Paired Changes to a Nanobody Against a Turicibacter Gamma-Glutamylcyclotransferase

The target was gamma-glutamylcyclotransferase from Turicibacter, possibly one domain of it. Enzymes of this family release 5-oxoproline from gamma-glutamyl compounds. The site posed a mixed chemical problem: a nonpolar stretch of helix and loop had to be covered by side chains that fit it, while several acidic residues nearby called for positive charge or hydrogen bonds. The structures and the verdicts on binding were all computed, and no experiment stands behind them.

Target sequence: MLTHQENELPIFVYGTLMLGERNYIDILHENLEHHEAASVKGELYYYRKEDYPALADGIHTVKGQLFYVKNLDKVLPPLDVIEGYIAPNHPENMYDRKILDVKTASGEIKKAYAYVINPRLIELEPNEFSLMETRCWKTFKG

The binder was a nanobody. Residues are counted sequentially along each chain shown, not by an antibody numbering scheme.

Starting nanobody: EVQLVESGGGLVQAGGSLRLSCVASGITISGKAFAWYRQPPGNERDWVATIVKGGSGYADSVKGRFTVSRDNAKNTLYLQMNSLEPEDTATYYCWDPKRNIWGQGTLVTVSS

Co-folded model of the target and the binder:
Amino acid sequence: MLTHQENELPIFVYGTLMLGERNYIDILHENLEHHEAASVKGELYYYRKEDYPALADGIHTVKGQLFYVKNLDKVLPPLDVIEGYIAPNHPENMYDRKILDVKTASGEIKKAYAYVINPRLIELEPNEFSLMETRCWKTFKG
Amino acid sequence: EVQLVESGGGLVQAGGSLRLSCVASGITISGKAFAWYRQPPGNERDWVATIVKGGSGYADSVKGRFTVSRDNAKNTLYLQMNSLEPEDTATYYCWDPKRNIWGQGTLVTVSS
């Protein structure tokens, strides 16, 4: 359940949810007001088994997009399903939905939702995850 | 090709139960996230339930009445629906969110 303040945050996307990617779904498109290039501190892994990226904790710069959406309470539930987010702090979440500091192209820092992989998933299948040295899904895909 | 095929829908009286099935082909369901959605007549699709490895989540409107599960050996997802109400009338879909693949749907009609 979102608080009033949390219902106004943008969404940082770094993989299949980005513009032009396979999970840029209609509800997101219909409510997207504007977007800009952005980055977060972290690490980016490629999951070869399912062909998608995974954002993890780290000290490097991970590139993505910052989405400013209306009707966030209608947009987040299908994104939660896509990312396998069940509930806050649920031990079986595939990805956790967190609020991160996101750096815009102008250098401004904003709070945004982002989906961060549960480290348990990497630990379960370490050979299926490889580091994306570019830390950018668009560049990795070509 | 990945396909999802729902079945088990039909007409049931209020208070009754149904179990829906979603048979997957072209992928193995074990350890993957899947969801059930429903579309009431003339309305948008609404989230019903999500199943992930080791866990499940439910919309408030169905908590305690519906249970999502899977049988990995049969490559099949299930939605057990108990204590059905007329408001549960909808076409029910299963969804593979990572591949953005939907089944064709199965109609559930709950009469009073």

On the target, P77, P78, V81, I82 and I86 made up much of the nonpolar surface, and E50, E83 and E92 supplied negative charge. In the starting model, the binder's W47 (framework), W95 and P97 (both CDR3) lay against V81, the last two also touching I82. V52 in CDR2 contacted G84, I86, E92 and M94. K32 in CDR1 and R99 in CDR3 formed salt bridges with E50, and K98 in CDR3 formed one with E83. This design was the first parent. Each mutant was compared with the current parent and replaced it only if predicted to bind better.

The first mutant carried T50->D/G57->Y, both in CDR2. Binding to the target after these changes was predicted to be reduced. In the parent, T50 made slight contact with the target's V81, and G57 with its I86. The mutant gave no reliable placement on the target, so its new contacts could not be read. An acidic side chain beside nonpolar V81 was a plausible cost, though Y57 may have contributed. The parent stayed.

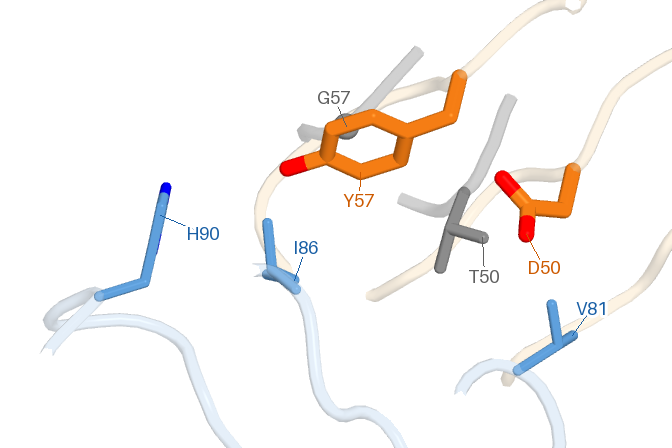
T50->D and G57->Y near target residues V81, I86 and H90, with the old side chains in gray, the new ones in orange and the target in blue. Only one of the repeated predictions is pictured each time, with dashes for its possible hydrogen bonds; some don't hold up in repeat predictions, and the text doesn't count them.

Next came S56->M in CDR2 with P97->E in CDR3. Following these changes, the mutant was predicted to bind the target less tightly. S56 had only grazed the target's I86, whereas P97 had rested against V81 and I82. No trustworthy pose emerged. Glutamate would have put a negative charge where proline had met a nonpolar surface, which may have hurt, but M56 was not tested apart from it. The parent was kept.

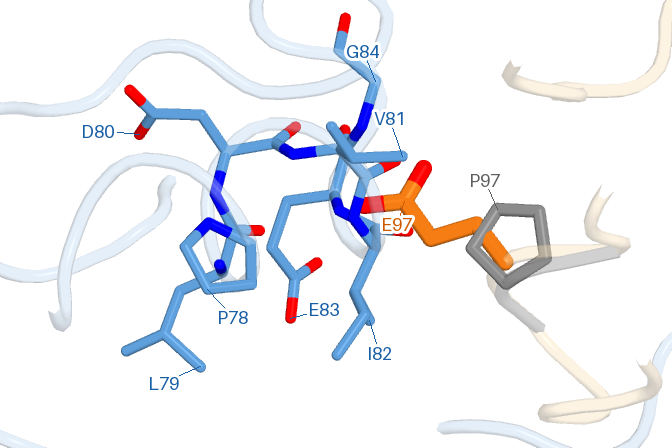
P97->E laid onto the parent's pose, with target residues P78 to G84 drawn.

G54->E/S56->V changed two nearby positions in CDR2. With both in place, engagement with the target was predicted to be enhanced, and this mutant became the parent. V56 made light contact with the target's I86 and H90, where S56 had touched I86 alone; its nonpolar side chain may have suited I86. E54 sat near E92, a pairing of like charges that does not explain a gain. Elsewhere, W47 moved from V81 to P77, T50 settled on V81, and K32 lost its contacts with E50. The two changes could not be credited separately.

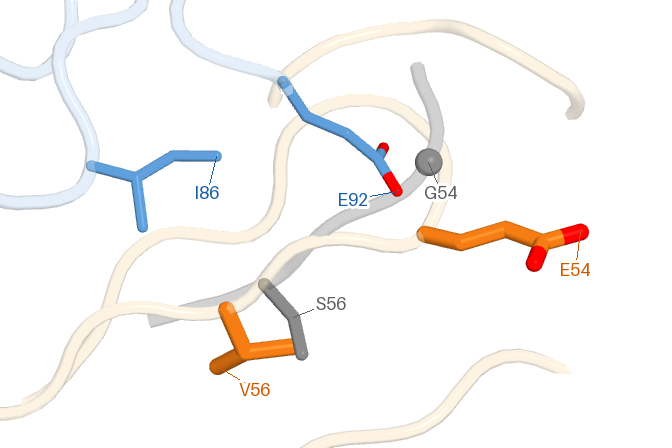
G54->E and S56->V beside target residues I86 and E92.

K53->G/G57->N followed, again in CDR2. Per the model, the pair probably boosted affinity for the target, and the mutant became the new parent. K53 had lightly touched the target's E92, and G53 still did. G57 had only brushed I86, but the side chain of N57 hydrogen-bonded to that residue's backbone. This polar contact, unavailable to a glycine side chain, may have helped. The pose also shifted: K32 returned to E50 and W47 to V81, while D96 came near E50 with the same charge. The gain therefore belonged to the pair.

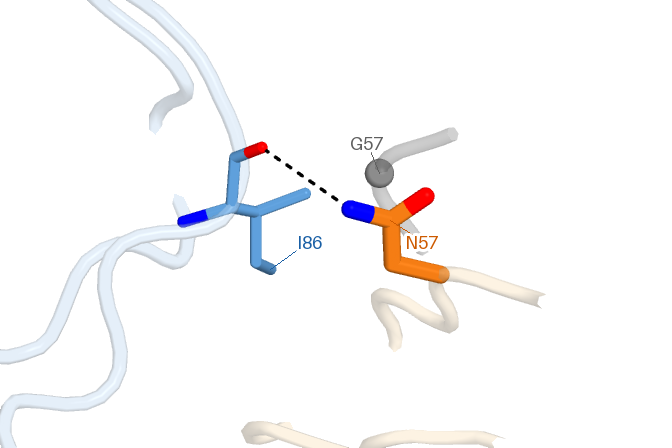
G57->N beside target residue I86.

A35->M in CDR1 was then joined to R99->Y in CDR3. Binding to the target after these changes was predicted to be much reduced. A35 had lightly touched the target's V81. R99 had held E50 through a salt bridge, and its side chain had hydrogen-bonded to the backbone of K49. The model found no dependable arrangement for the mutant. Methionine is much larger than alanine and may not have fitted beside V81, but the pairing left the share of Y99 unknown. The parent was unchanged.

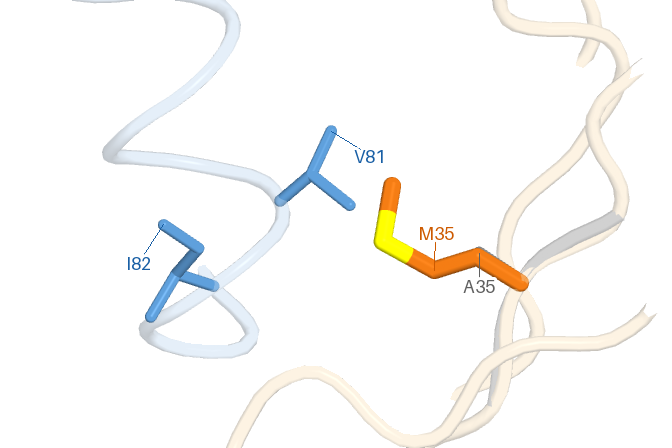
A35->M laid onto the parent's pose, with target residues V81 and I82 drawn.

V52->W in CDR2 and R99->K in CDR3 were changed together. Following them, the mutant was predicted to bind the target far less tightly. V52 had nestled against the target's G84, I86 and M94, and R99 had paired with E50. Neither replacement could be placed with confidence. Lysine kept the positive charge, so the much larger tryptophan was the likelier source of trouble, an inference that a single change would have had to test. The parent remained.

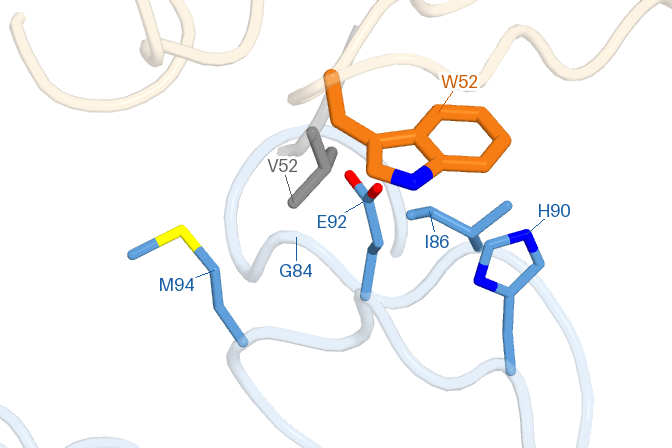
V52->W near target residues G84, I86, H90, E92 and M94.

With G53->F/G55->L, two CDR2 glycines gave way to large nonpolar side chains. The mutant's engagement with the target was predicted to be impaired. On paper it gained contact: F53 lay against the target's E92 and L121, and L55 against I86, H90 and E92, where the glycines had made only light contact. But N57 lost its hydrogen bond to the backbone of I86. The added bulk may have disturbed that polar contact, so more surface did not mean better predicted binding. The parent was retained.

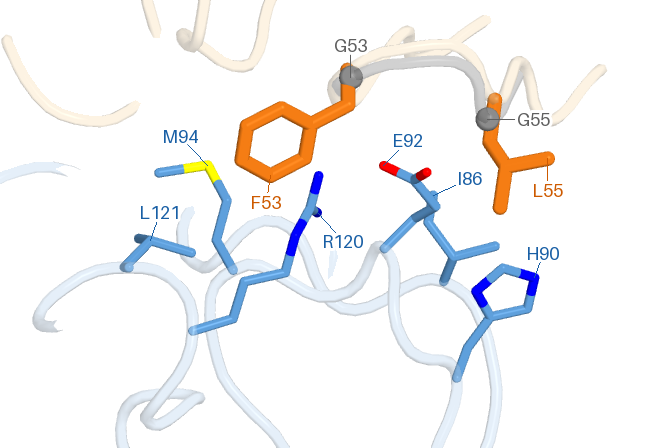
G53->F and G55->L around target residues I86, H90, E92, M94, R120 and L121.

V52->Y/N57->G also fell within CDR2. Per the model, these changes probably lowered affinity for the target by a wide margin. The parent's V52 touched G84, I86 and M94 on the target, and N57 hydrogen-bonded to the backbone of I86. No credible pose was returned. Glycine has no side chain with which to make that hydrogen bond, a likely loss, while the larger tyrosine may have added to the harm. The parent carried on.

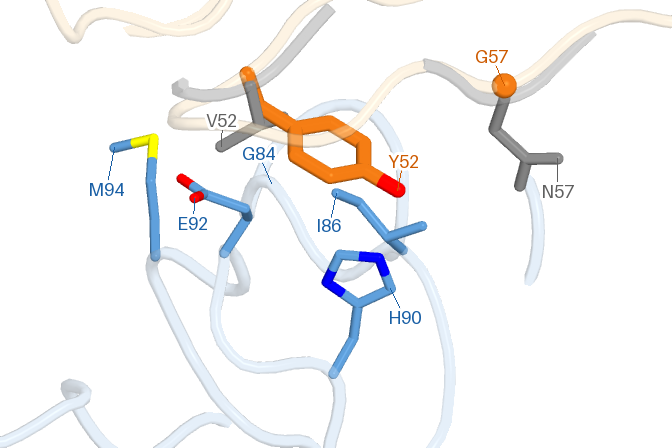
V52->Y and N57->G laid onto the parent's pose, near target residues G84, I86, H90, E92 and M94.

A33->P in CDR1 was paired with E54->D in CDR2. Binding to the target after these changes was predicted to be reduced. P33 rested more fully on the target's M94 than A33 had. D54 kept its negative charge near E92, but the hydrogen bond from the backbone of residue 54 to E92 disappeared, which may have been costly. W47 moved from V81 to P77, A35 and T50 settled on V81, and K32 no longer lay against E50. The mutant was not carried forward.

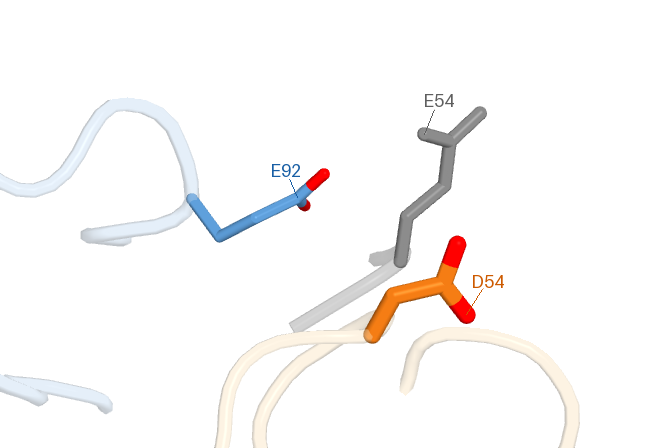
E54->D beside target residue E92.

K32->G in CDR1 accompanied G53->R in CDR2. Following these changes, the mutant was predicted to bind the target less tightly. K32 had made a salt bridge with the target's E50, which glycine could not replace. R53 formed a new one with E92, and in a shifted pose the binder's K98 paired with E50. Charge pairing was thus largely rearranged rather than lost, and the contacts did not clearly account for the decline. The parent held its place.

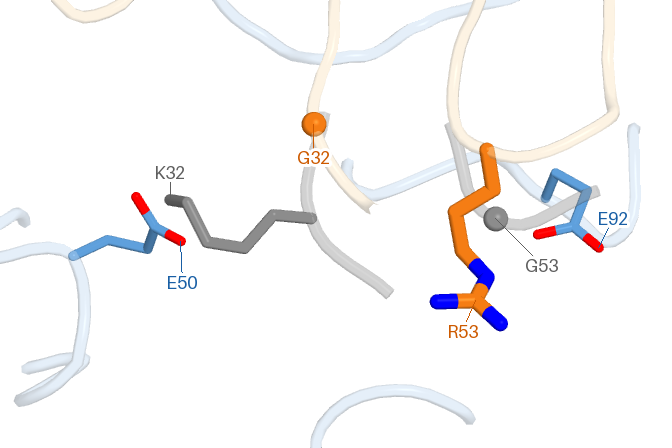
K32->G and G53->R near target residues E50 and E92.

In K32->R/V52->Y, the CDR1 change kept a positive charge while the CDR2 change added an aromatic ring. The mutant's engagement with the target was predicted to be strongly impaired. K32 had paired with the target's E50, and V52 had contacted G84, I86 and M94. The model gave no firm position for either new side chain. Since arginine could also pair with an acid, the size of Y52 was the more plausible problem. The parent stood.

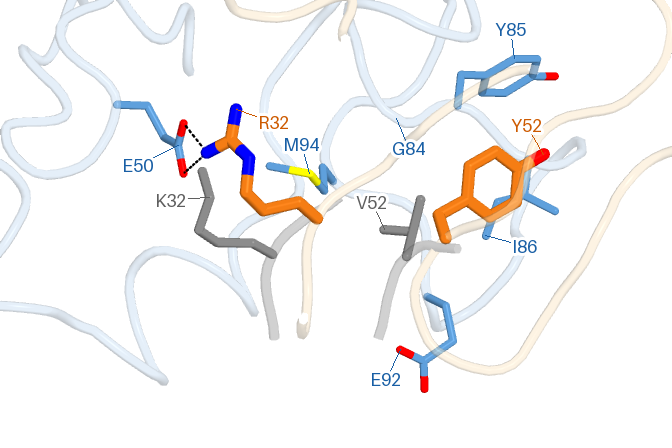
K32->R and V52->Y near target residues E50, G84, Y85, I86, E92 and M94.

K32->S/K98->R altered one lysine in CDR1 and another in CDR3. Per the model, the pair probably lowered affinity for the target. S32 had no lasting contact with the target. R98 took up a salt bridge with E50 and a hydrogen bond to Y52, but gave up K98's salt bridge with E83, its contact with I82 and its backbone hydrogen bond to R22. P97 also lost its backbone hydrogen bond to N23. Losing several contacts around CDR3 may have outweighed the new pairing. The parent was kept.

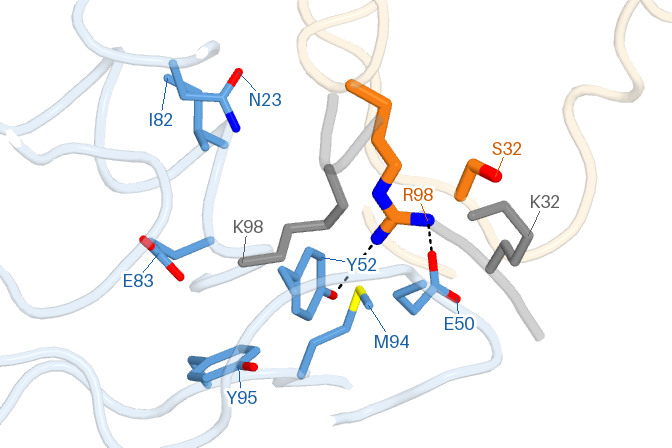
K32->S and K98->R near target residues N23, E50, Y52, I82, E83, M94 and Y95.

V52->I in CDR2 came with P97->V in CDR3. Binding to the target after these changes was predicted to be much reduced. V52 had fitted against the target's G84, I86 and M94, while P97 had touched I82 and hydrogen-bonded through its backbone to N23. The mutant could not be placed reliably. Both new residues were nonpolar, so polarity was not the issue; even the slightly larger isoleucine may have been too big at 52, though V97 remained a possible cause. The parent did not change.

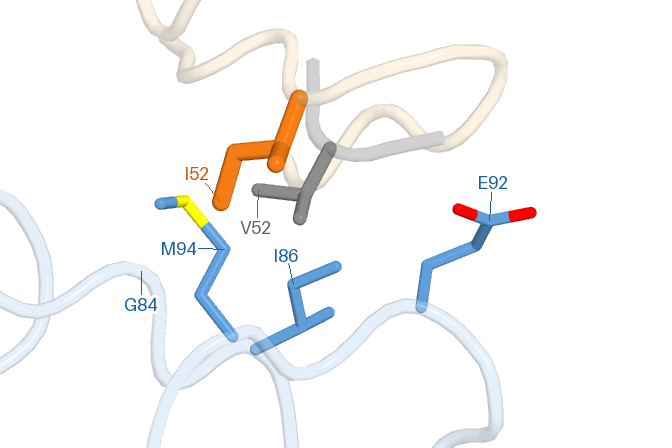
V52->I near target residues G84, I86, E92 and M94.

A33->T in CDR1 was combined with K98->I in CDR3. Following these changes, the mutant was predicted to bind the target far less tightly. T33 made only light contacts, with V81, G84 and M94 on the target. I98 kept a backbone hydrogen bond to R22 and added one to N23, but its uncharged side chain could not replace K98's salt bridge with E83, a likely cost. R99 also lost its hydrogen bond to the backbone of K49. The parent was retained.

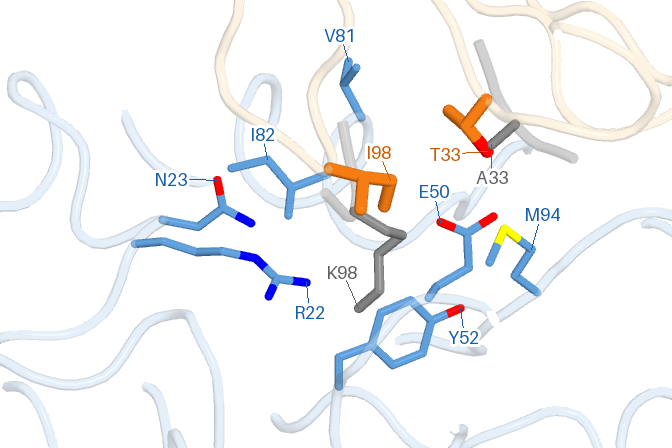
A33->T and K98->I near target residues R22, N23, E50, Y52, V81, I82 and M94.

A33->P in CDR1 appeared again, now with R99->N in CDR3. The mutant's engagement with the target was predicted to be enhanced, and it became the parent. P33 lay against the target's G84 and M94, where A33 had only skimmed M94; this fuller nonpolar contact may have helped. N99 made no steady contact, so R99's salt bridge with E50 and its hydrogen bond to K49 were gone. In the shifted pose, D46 formed a salt bridge with K74, A35 met V81, and W47 moved to P77. Which change mattered more was not resolved.

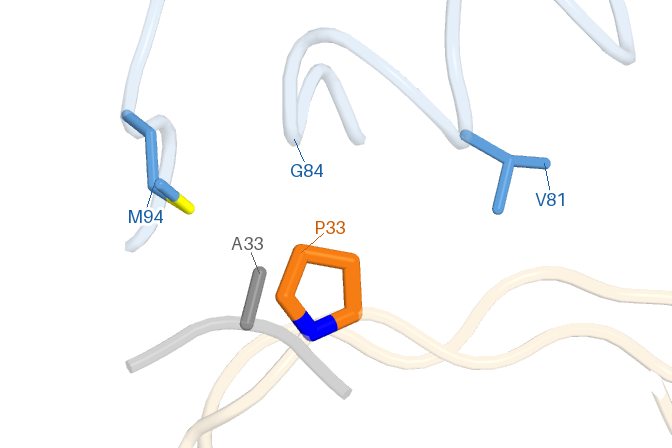
A33->P near target residues V81, G84 and M94.

T50->I/G55->L put larger nonpolar side chains at two CDR2 positions. Per the model, these changes probably lowered affinity for the target by a large margin. T50 had rested on the target's V81, and G55 had lightly touched I86, H90 and E92. No convincing pose was obtained. Isoleucine might have been expected to suit V81, so the bulk of L55 was one possible culprit, but nothing in the model separated the two. The parent remained in place.

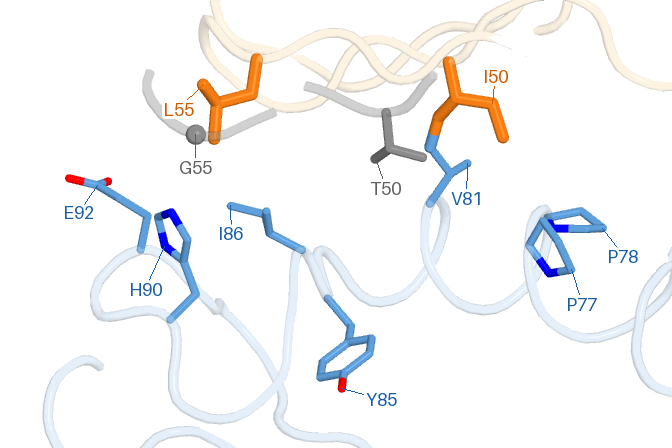
T50->I and G55->L near target residues P77, P78, V81, Y85, I86, H90 and E92.

G53->F/G55->L was then repeated in the newer parent, which carried P33 and N99. Binding to the target after these changes was predicted to be much reduced. G53 had lightly touched the target's E92, and G55 had touched I86, H90 and E92. This time the model gave no secure placement at all. The large side chains may again have crowded this part of CDR2, consistent with the earlier result for the same pair. The parent was left as it was.

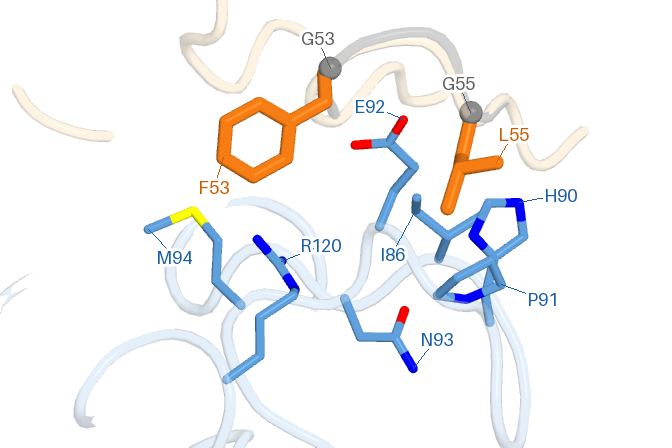
G53->F and G55->L laid onto the parent's pose, near target residues I86, H90, P91, E92, N93, M94 and R120.

The best design overall was therefore the A33->P/R99->N mutant, which also carried G54->E/S56->V and K53->G/G57->N. It was predicted to bind far better than the starting nanobody.

Final nanobody: EVQLVESGGGLVQAGGSLRLSCVASGITISGKPFAWYRQPPGNERDWVATIVGEGVNYADSVKGRFTVSRDNAKNTLYLQMNSLEPEDTATYYCWDPKNNIWGQGTLVTVSS

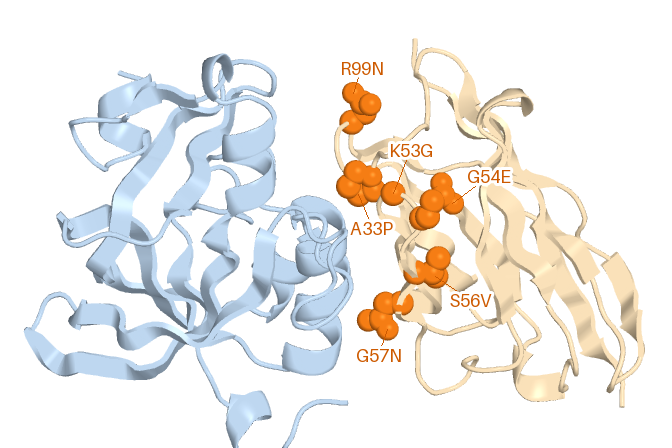
The whole final complex, with the target in pale blue, the binder in pale orange and the side chains that differ from the start shown as orange spheres.

In the final model, W95 and P97 covered the target's V81 and I82, with W95 also reaching P78. A35 and T50 met V81, W47 met P77, and V52 and P33 shared G84 and M94, V52 also touching I86. N57 hydrogen-bonded to the backbone of I86, K98 paired with E50, and D46 paired with K74.

From a binder, the predictions favored compact side chains fitted to this nonpolar surface, with a few well-placed polar contacts around it. Position 52 favored valine: isoleucine, tyrosine and tryptophan all came with large predicted losses, though always beside another change. Position 35 favored small alanine over methionine, and position 50 favored threonine over aspartate or isoleucine, with the same caution. Proline at 97 was preferred to glutamate or valine in the pairs tried. At 33, proline improved its contact with M94 but accompanied one worse result and one better, so its value depended on its partner or remained uncertain.

Asparagine at 57 offered a hydrogen bond to I86 and arrived with a predicted gain, while tyrosine and glycine at that position each came with a predicted loss in their pairs. Lysine at 98 was favored over arginine or isoleucine, suggesting that both charge and shape mattered near E50 and E83. Lysine at 32 was also favored over glycine, serine and arginine, although it was not among the main contacts of the final model. The salt bridge from R99 proved dispensable in the A33->P/R99->N pair, so not every charge pair was worth preserving.

The predictions advised against large nonpolar residues at 53 and 55: phenylalanine and leucine there lost in both settings, and leucine at 55 lost again beside I50. Glycine suited both positions better. E54 and V56 were favored as a pair, but E54's closeness to E92 left its own contribution unexplained. The broad lesson was to keep the fit close, spend polar groups where they had a partner, and not take added contact as proof of better binding.